Engineer: This site asks a binder to cover a hydrophobic stretch of helices with charged side chains, mostly arginines and glutamates, close around it. The target is a transcriptional regulator from Rhodococcus jostii RHA1: MDDSTGRRRRGPQNRQRERVLDLVRASDGPVDAVELAEQLRLHVTTARFHLERLCEQGLVYRTRVASTGVGRPRTGYVAAQEYFDYQSLAELLALELGDTVEKRRRRAERVGRRWAQRVAVGSDTDTDAAAGTLDRGAQRTAELFRRMGFGPELTPPATPGTRRLLLHACPVRELAAAHPEVGCALHRGLLEGLLDPALRAELQPFAEPELCIAQVIADD

The starting design is a 65-residue, three-helix minibinder: MTREELKKVAKSLIEEFGEDTREEAFEALFSLFGLIQSGEIDLKGGLISVEELRKKVKEYIRENR

Structure prediction before any mutation:
Amino acid sequence: MDDSTGRRRRGPQNRQRERVLDLVRASDGPVDAVELAEQLRLHVTTARFHLERLCEQGLVYRTRVASTGVGRPRTGYVAAQEYFDYQSLAELLALELGDTVEKRRRRAERVGRRWAQRVAVGSDTDTDAAAGTLDRGAQRTAELFRRMGFGPELTPPATPGTRRLLLHACPVRELAAAHPEVGCALHRGLLEGLLDPALRAELQPFAEPELCIAQVIADD
Amino acid sequence: MTREELKKVAKSLIEEFGEDTREEAFEALFSLFGLIQSGEIDLKGGLISVEELRKKVKEYIRENR
Repeated sequence: MDDSTGRRRRGPQNRQRERVLDLVRASDGPVDAVELAEQLRLHVTTARFHLERLCEQGLVYRTRVASTGVGRPRTGYVAAQEYFDYQSLAELLALELGDTVEKRRRRAERVGRRWAQRVAVGSDTDTDAAAGTLDRGAQRTAELFRRMGFGPELTPPATPGTRRLLLHACPVRELAAAHPEVGCALHRGLLEGLLDPALRAELQPFAEPELCIAQVIADD
Repeated sequence: MTREELKKVAKSLIEEFGEDTREEAFEALFSLFGLIQSGEIDLKGGLISVEELRKKVKEYIRENR
């Protein structure tokens, strides 16, 4: 007779699956199905069955593990519970920069400036010595964005006085959408920290859903 | 992770570093997010644990003071 309340009908397989998840969570790194089966005194096929169910539920992820036996790599498992979407965390941290819009704006601008300056000061940029001033500036800017993790791609010029950088991994884009007073200020701080006095740059956080565009512009 | 759980993580990180280091913590986090997104830091399944993140933020702040 099936109980309509579900939770009062905890079967042996649900309890085993919970034990499997608890062991994966307690592990200080990936665990494979053989190790897990040995520790829980289960058949390996039973352990693998539960691990596959936990993966389907998004509670466990697969990775590669060094073999515990002769020579063969095995699938390892890690708990997903303490992993998170870092973009969402950045949005929540932006609110903690200050209790007013103006304070958050000022602090975000300082953060951006320092971040860019630290990257710029600590880098040697390899540029083409035969290139003109604008091209060398664009190449330097692209290399600094690469070091910052923005995923830059320098594209052919649309006009003689500009160069474009497609930023495929720009973390500022989503922040600017969620909290403009922080995202725009962070962007301004980045530009101030990166600018060569002979050049200026503009960042377009929403050129496309997953793309930011930076333009490096020569002053006339 | 739920939005409420993320708020607790954010609050915990900020409280650990205090008001005086909030900008440095934000700088560290943003720098790490860029490197994770670009793939220069290799994470299991493209995610980072709360403990690993906290450790890297502390290291960043210590190294840049």

Analyst: Every structure and change in binding here is a computed prediction, unconfirmed by measurement. Mutations are always in the binder, and the residues they contact are the target's.

Engineer: Binder R22 hydrogen-bonds to the target's E96 backbone near R107, F30 nestles against W115, V172, L175 and L186, and N64 hydrogen-bonds to R118. Do R22N, F30N and N64F make the binder stickier?

Analyst: No, it is predicted to be far less sticky, with no reliable bound arrangement. Putting polar asparagine in a hydrophobic pocket is a likely cost, though the mutations cannot be separated.

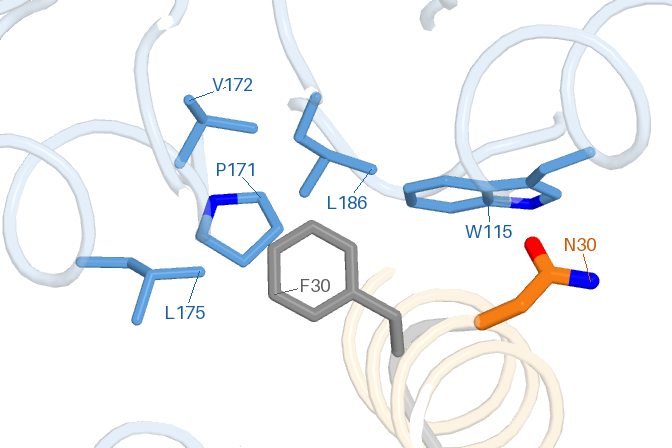
F30N overlaid on the earlier pose, with the old side chain gray, the new one orange, and target W115, V172, L175 and L186 blue. In every panel, a dashed line is a polar contact in that particular model; a bond that most other predictions lack is treated as absent in the text.

Engineer: K7 rests on L92, and F33 on Y86 and A90. Would K7W with F33M disrupt binding?

Analyst: Yes, predicted binding weakens. W7 touches L92 and E96, M33 keeps both partners, and binder F30 gains A90, so the contacts don't explain the loss.

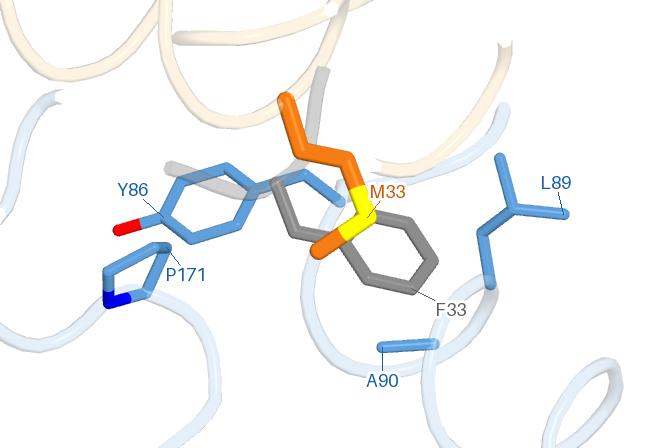
F33M beside target Y86, L89, A90 and P171.

Engineer: E19 forms a salt bridge with R107, F26 covers L93, A94 and L97, and L35 grazes R147. Should E19D, F26L and L35I enhance or reduce affinity?

Analyst: They are expected to reduce it. D19 loses the bridge, L26 meets L93 and E96, and I35 reaches R118. The shorter acid and smaller hydrophobe may cost more than the new contacts repay.

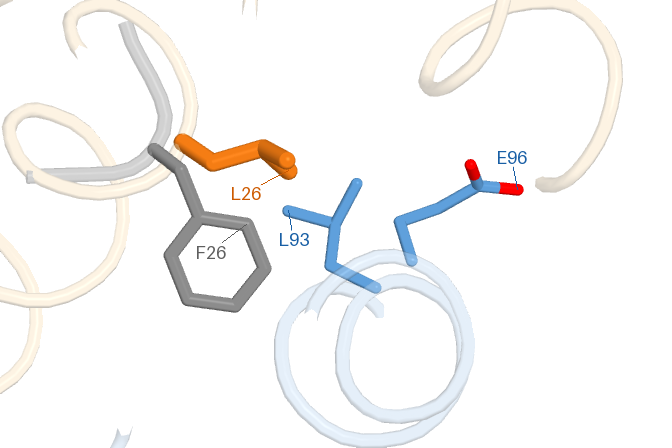
F26L with target L93 and E96, the old binder overlaid on the new pose.

Engineer: A10, in the first helix, sits against L93, and loop residue E19 pairs with R107. Do A10V and E19R leave affinity intact?

Analyst: No, computed affinity drops, and the binder's placement becomes uncertain. Arginine could repel R107, and valine may crowd a space suited to alanine.

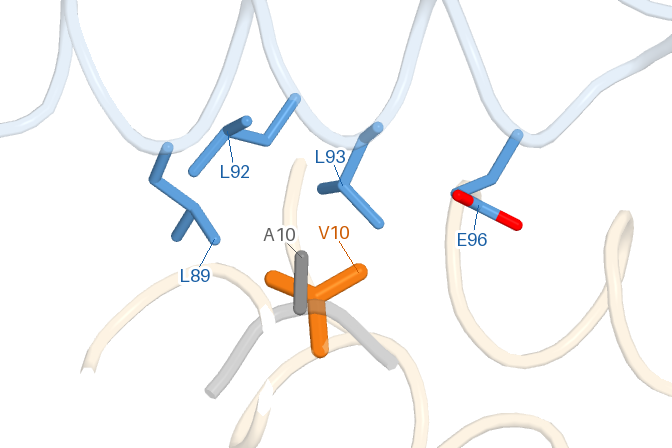
A10V among target L89, L92, L93 and E96.

Engineer: I48 only brushes E82, Y83 and F84, and Y60 hardly reaches R118. Is I48R with Y60F an upgrade?

Analyst: No, a large predicted downgrade, without a dependable bound structure. Such light starting contacts don't account for a loss that size.

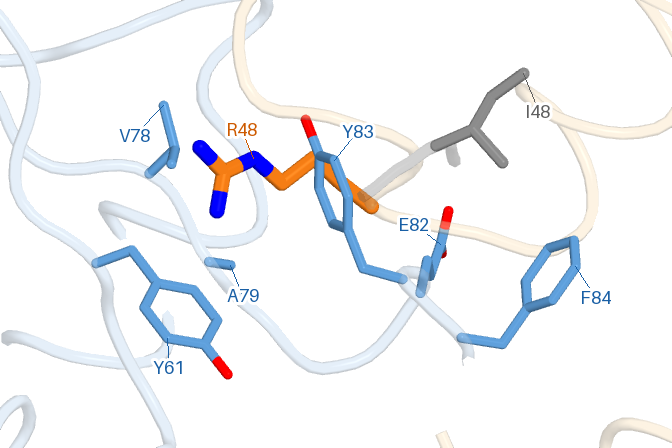
I48R overlaid on the earlier pose, near target Y61, E82, Y83 and F84.

Engineer: R22 bonds to the E96 backbone, Q37 leans on Y86, and L53 skims F84 and L89. Do R22V, Q37V and L53A make it stickier?

Analyst: No, it is modelled as less sticky, and how it docks is unclear. Valine's side chain cannot make R22's hydrogen bond, and alanine might loosen the binder's own packing.

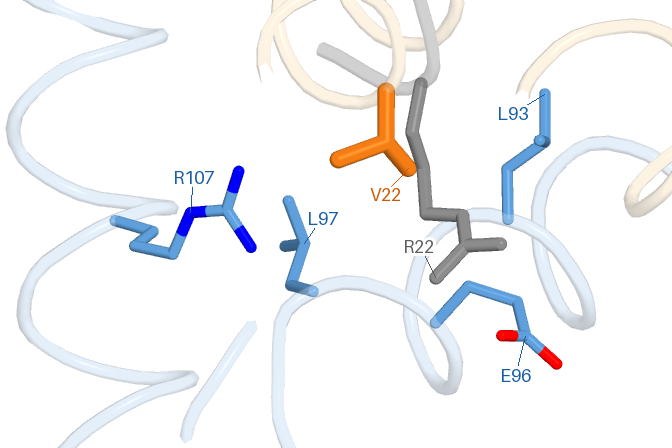
R22V near target L93, E96, L97 and R107.

Engineer: F30 occupies the W115 pocket, E40 has no lasting contact, and L47 lies against target Y61 and Y83. Would F30Y, E40K and L47R disrupt binding?

Analyst: Yes, binding is predicted to suffer, and no trustworthy complex emerges. A hydroxyl in the pocket or a charge replacing leucine could be responsible.

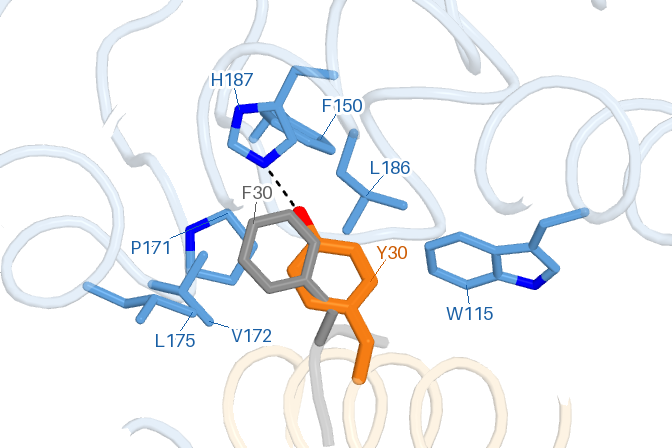
F30Y among target W115, F150, V172, L175 and L186.

Engineer: In the second helix, E23 bridges to R107, R110 and R114, E24 grazes R114, and E27 bridges to R114 and R118 while touching W115. Are E23D, E24D and E27I affinity-enhancing or affinity-reducing?

Analyst: They are expected to be strongly enhancing, and all three carry forward in the best design so far. D23 keeps the bridges, D24 takes over those to R114 and R118, and I27 lies against R114, W115 and R118. The set probably divides the work better, with aspartates pairing the charges while isoleucine covers tryptophan and the arginines' hydrocarbon stems.

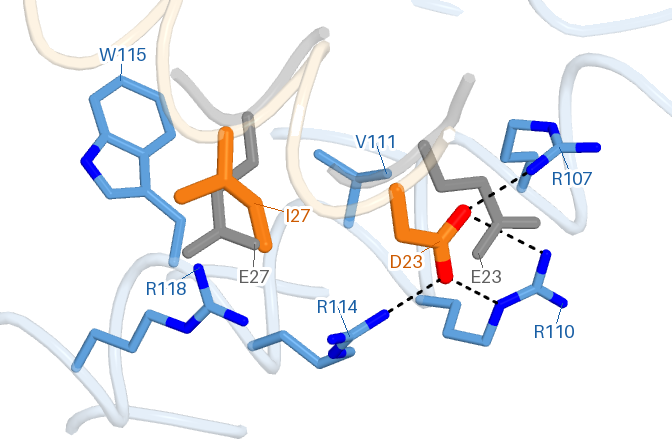
E23D and E27I with target R107, R110, V111, R114, W115 and R118.

Engineer: In that design, F26 contacts L93, E96, L97, R107 and V111. Q37 hydrogen-bonds to Y86, Q87 and the G149 and C170 backbones, and L53 meets F84. Do F26L, Q37R and L53W leave affinity intact?

Analyst: No, predicted affinity falls steeply. L26 retains only L93 and L97, R37 touches P171 and hydrogen-bonds only to C170, and W53 moves to L89 and L93. Reduced coverage and lost hydrogen bonds plausibly both contribute.

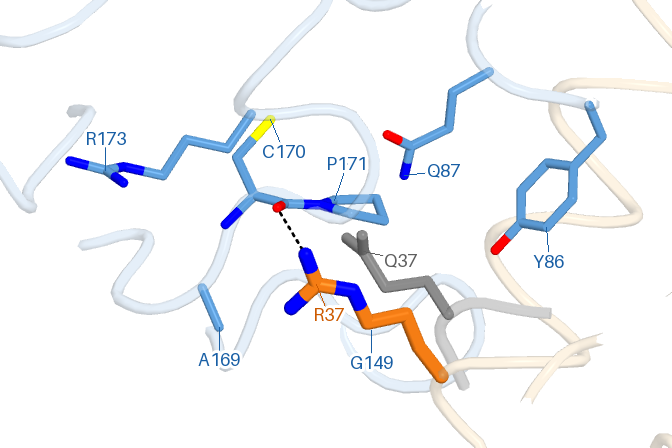
Q37R near target Y86, Q87, G149, C170 and P171.

Engineer: M1 rests against E82 and F84, while L13 just brushes L89. Is M1G with L13I an upgrade?

Analyst: Yes, a predicted upgrade, so both join the best design so far. G1 has no stable contact, but I13 reaches L93. In the binder's loop, L43 and I48 now meet Y86, and G46 forms a backbone hydrogen bond with it. These gains may outweigh losses such as F26's contact with L93, though neither mutation can be credited alone.

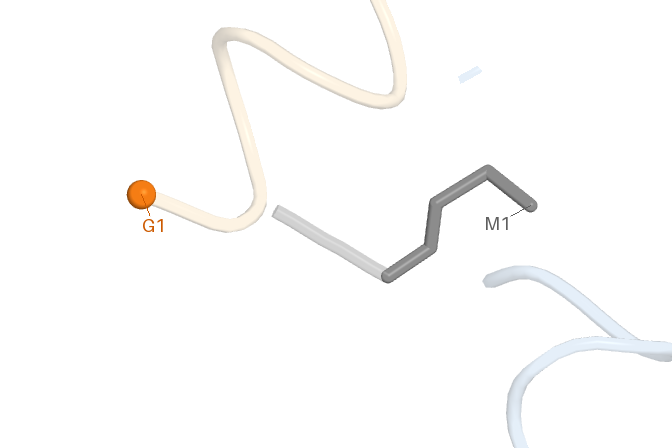
M1G, the old binder overlaid on the new pose, with no target residue close enough to draw.

Engineer: A10 now faces L92 and L93, and F33 lies on Y86 and A90. Do A10W and F33V make the binder stickier?

Analyst: No, it is predicted to be much less sticky. W10 hydrogen-bonds to E96, V33 shifts to L89 and P171, and binder I13 and I14 lose L93. Bulky tryptophan may pry the first helix away, while valine lacks phenylalanine's reach.

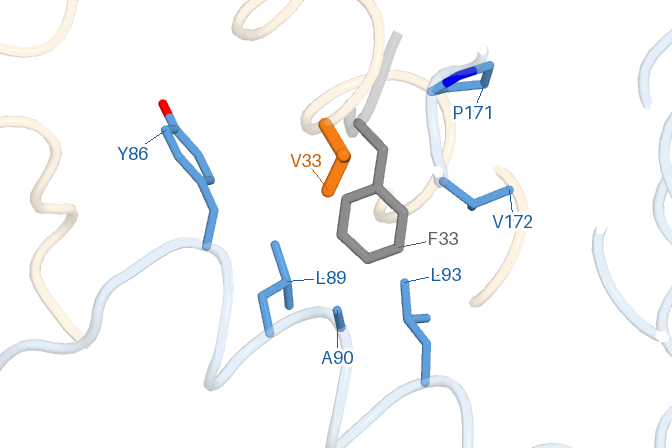
F33V among target Y86, L89, A90 and P171.

Engineer: Q37 now touches P171, and E51 has no persistent partner. Would Q37S with E51D disrupt binding?

Analyst: Yes, computed binding is weaker. S37 still touches P171 and D51 remains unengaged, so the contacts offer no clear reason.

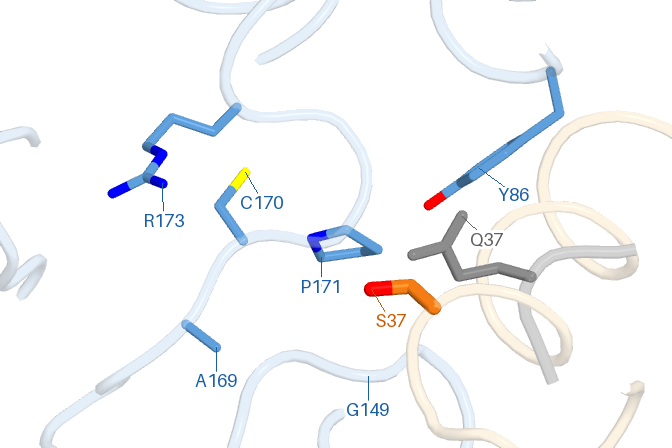
Q37S near target Y86, G149, C170 and P171.

Engineer: L6 contacts F84, S88, L89 and L92, K11 pairs with E96, and E19 with R107. Should L6M, K11E and E19D raise or lower affinity?

Analyst: They are expected to lower it greatly. M6 loses L89, E11 puts a negative charge beside E96, and D19 scarcely reaches R107. Broken salt bridges and added repulsion are the likely costs.

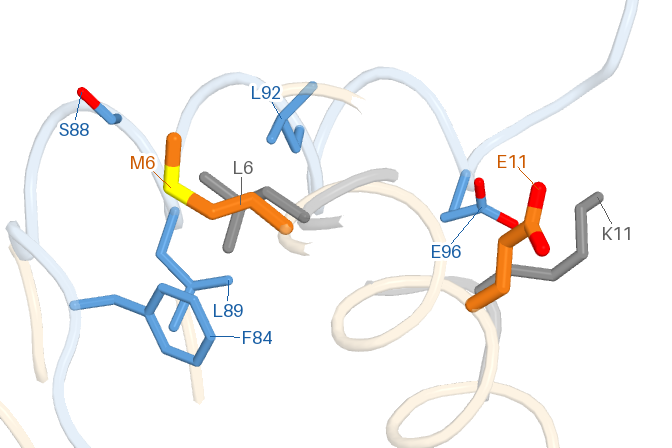
L6M and K11E with target F84, S88, L89, L92 and E96.

Engineer: F26 sits against E96, L97, R107 and V111, while S38 makes no consistent contact. Do F26E and S38L leave affinity intact?

Analyst: No, modelled affinity drops sharply, and the binder has no well-defined placement. Burying a carboxylate where the ring sits is probably costly.

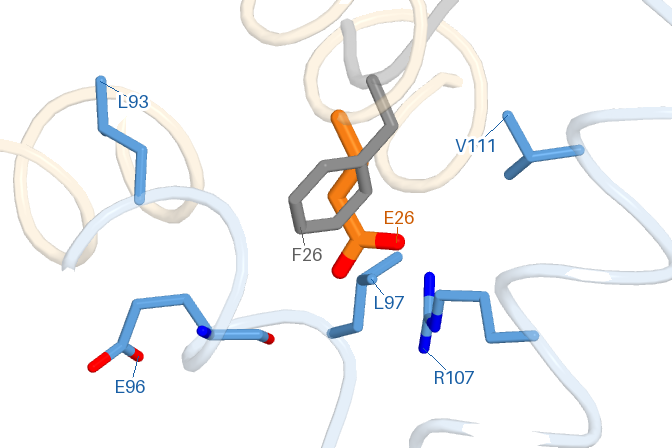
F26E overlaid on the earlier pose, among target L93, E96, L97, R107 and V111.

Engineer: With F26 on those same partners and F33 on Y86 and A90, is F26E with F33M an upgrade?

Analyst: No, a large predicted downgrade. The binder shifts, E26 bridges to R110 and touches V111, and M33 only grazes A90. Binder E19 also loses its bridge to R107. A new charge pair apparently cannot replace the aromatic packing.

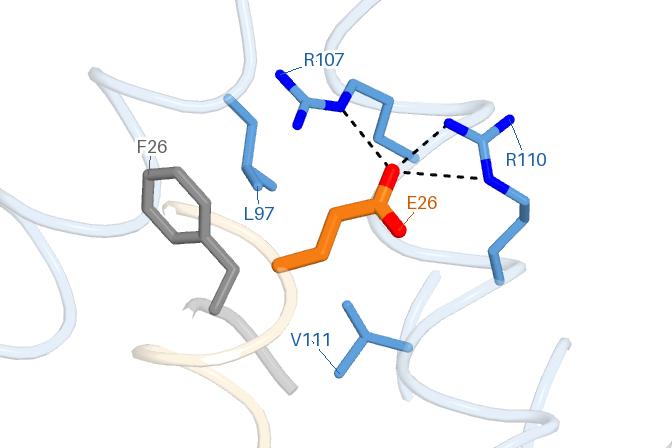
F26E with target L97, R107, R110 and V111, the old binder overlaid on the new pose.

Engineer: A10 abuts L92 and L93, Y60 skims W115 and R118, and N64 brushes R118. Do A10K, Y60M and N64G make it stickier?

Analyst: No, it is predicted to be far less sticky, with no convincing docked structure. Lysine may be too long and charged for that leucine surface. That fits the losses with valine and tryptophan if space is tight, although each comes with other mutations.

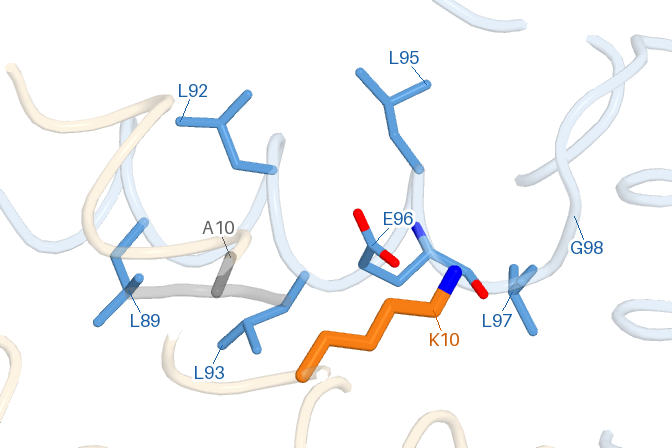
A10K overlaid on the earlier pose, near target L89, L92, L93 and E96.

Engineer: Which design is best overall?

Analyst: The variant carrying M1G, L13I, E23D, E24D and E27I, predicted to bind far better than the start, with a confidently modelled interface: GTREELKKVAKSIIEEFGEDTRDDAFIALFSLFGLIQSGEIDLKGGLISVEELRKKVKEYIRENR

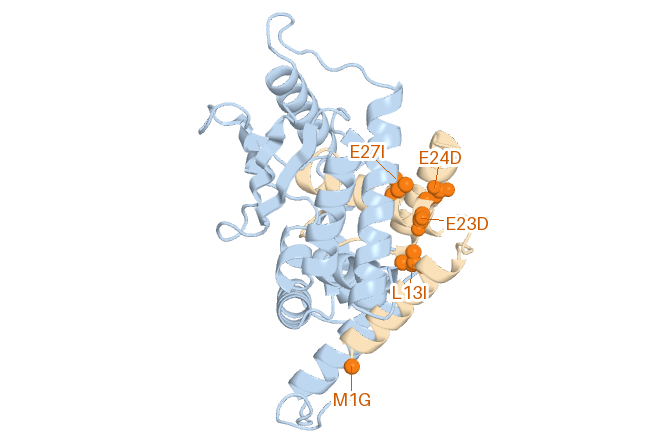
The final complex, with the target pale blue, the binder pale orange and the side chains that differ from the start as orange spheres.

Engineer: What does this target want from a binder?

Analyst: The predictions favor a hydrophobic face on the second helix: F26 against L97 and V111, I27 against W115, F30 in the pocket of W115, V172 and L186, and F33 against Y86 and A90. Beside it, they favor acids facing the target's arginines, with aspartates at binder positions 23 and 24 and the longer glutamate at 19.

On the first helix, L6, a small A10, I13 and I14 cover the target's leucine patch, while R3 and K11 pair with target E91 and E96. Loop residues G46 and I48 add backbone hydrogen bonds to target Y86 and F84.

The predictions disfavor smaller or more polar replacements for the three phenylalanines, bulk at position 10, and charge reversals at 11 or 19. Since every variant combines mutations, each of these preferences remains an inference.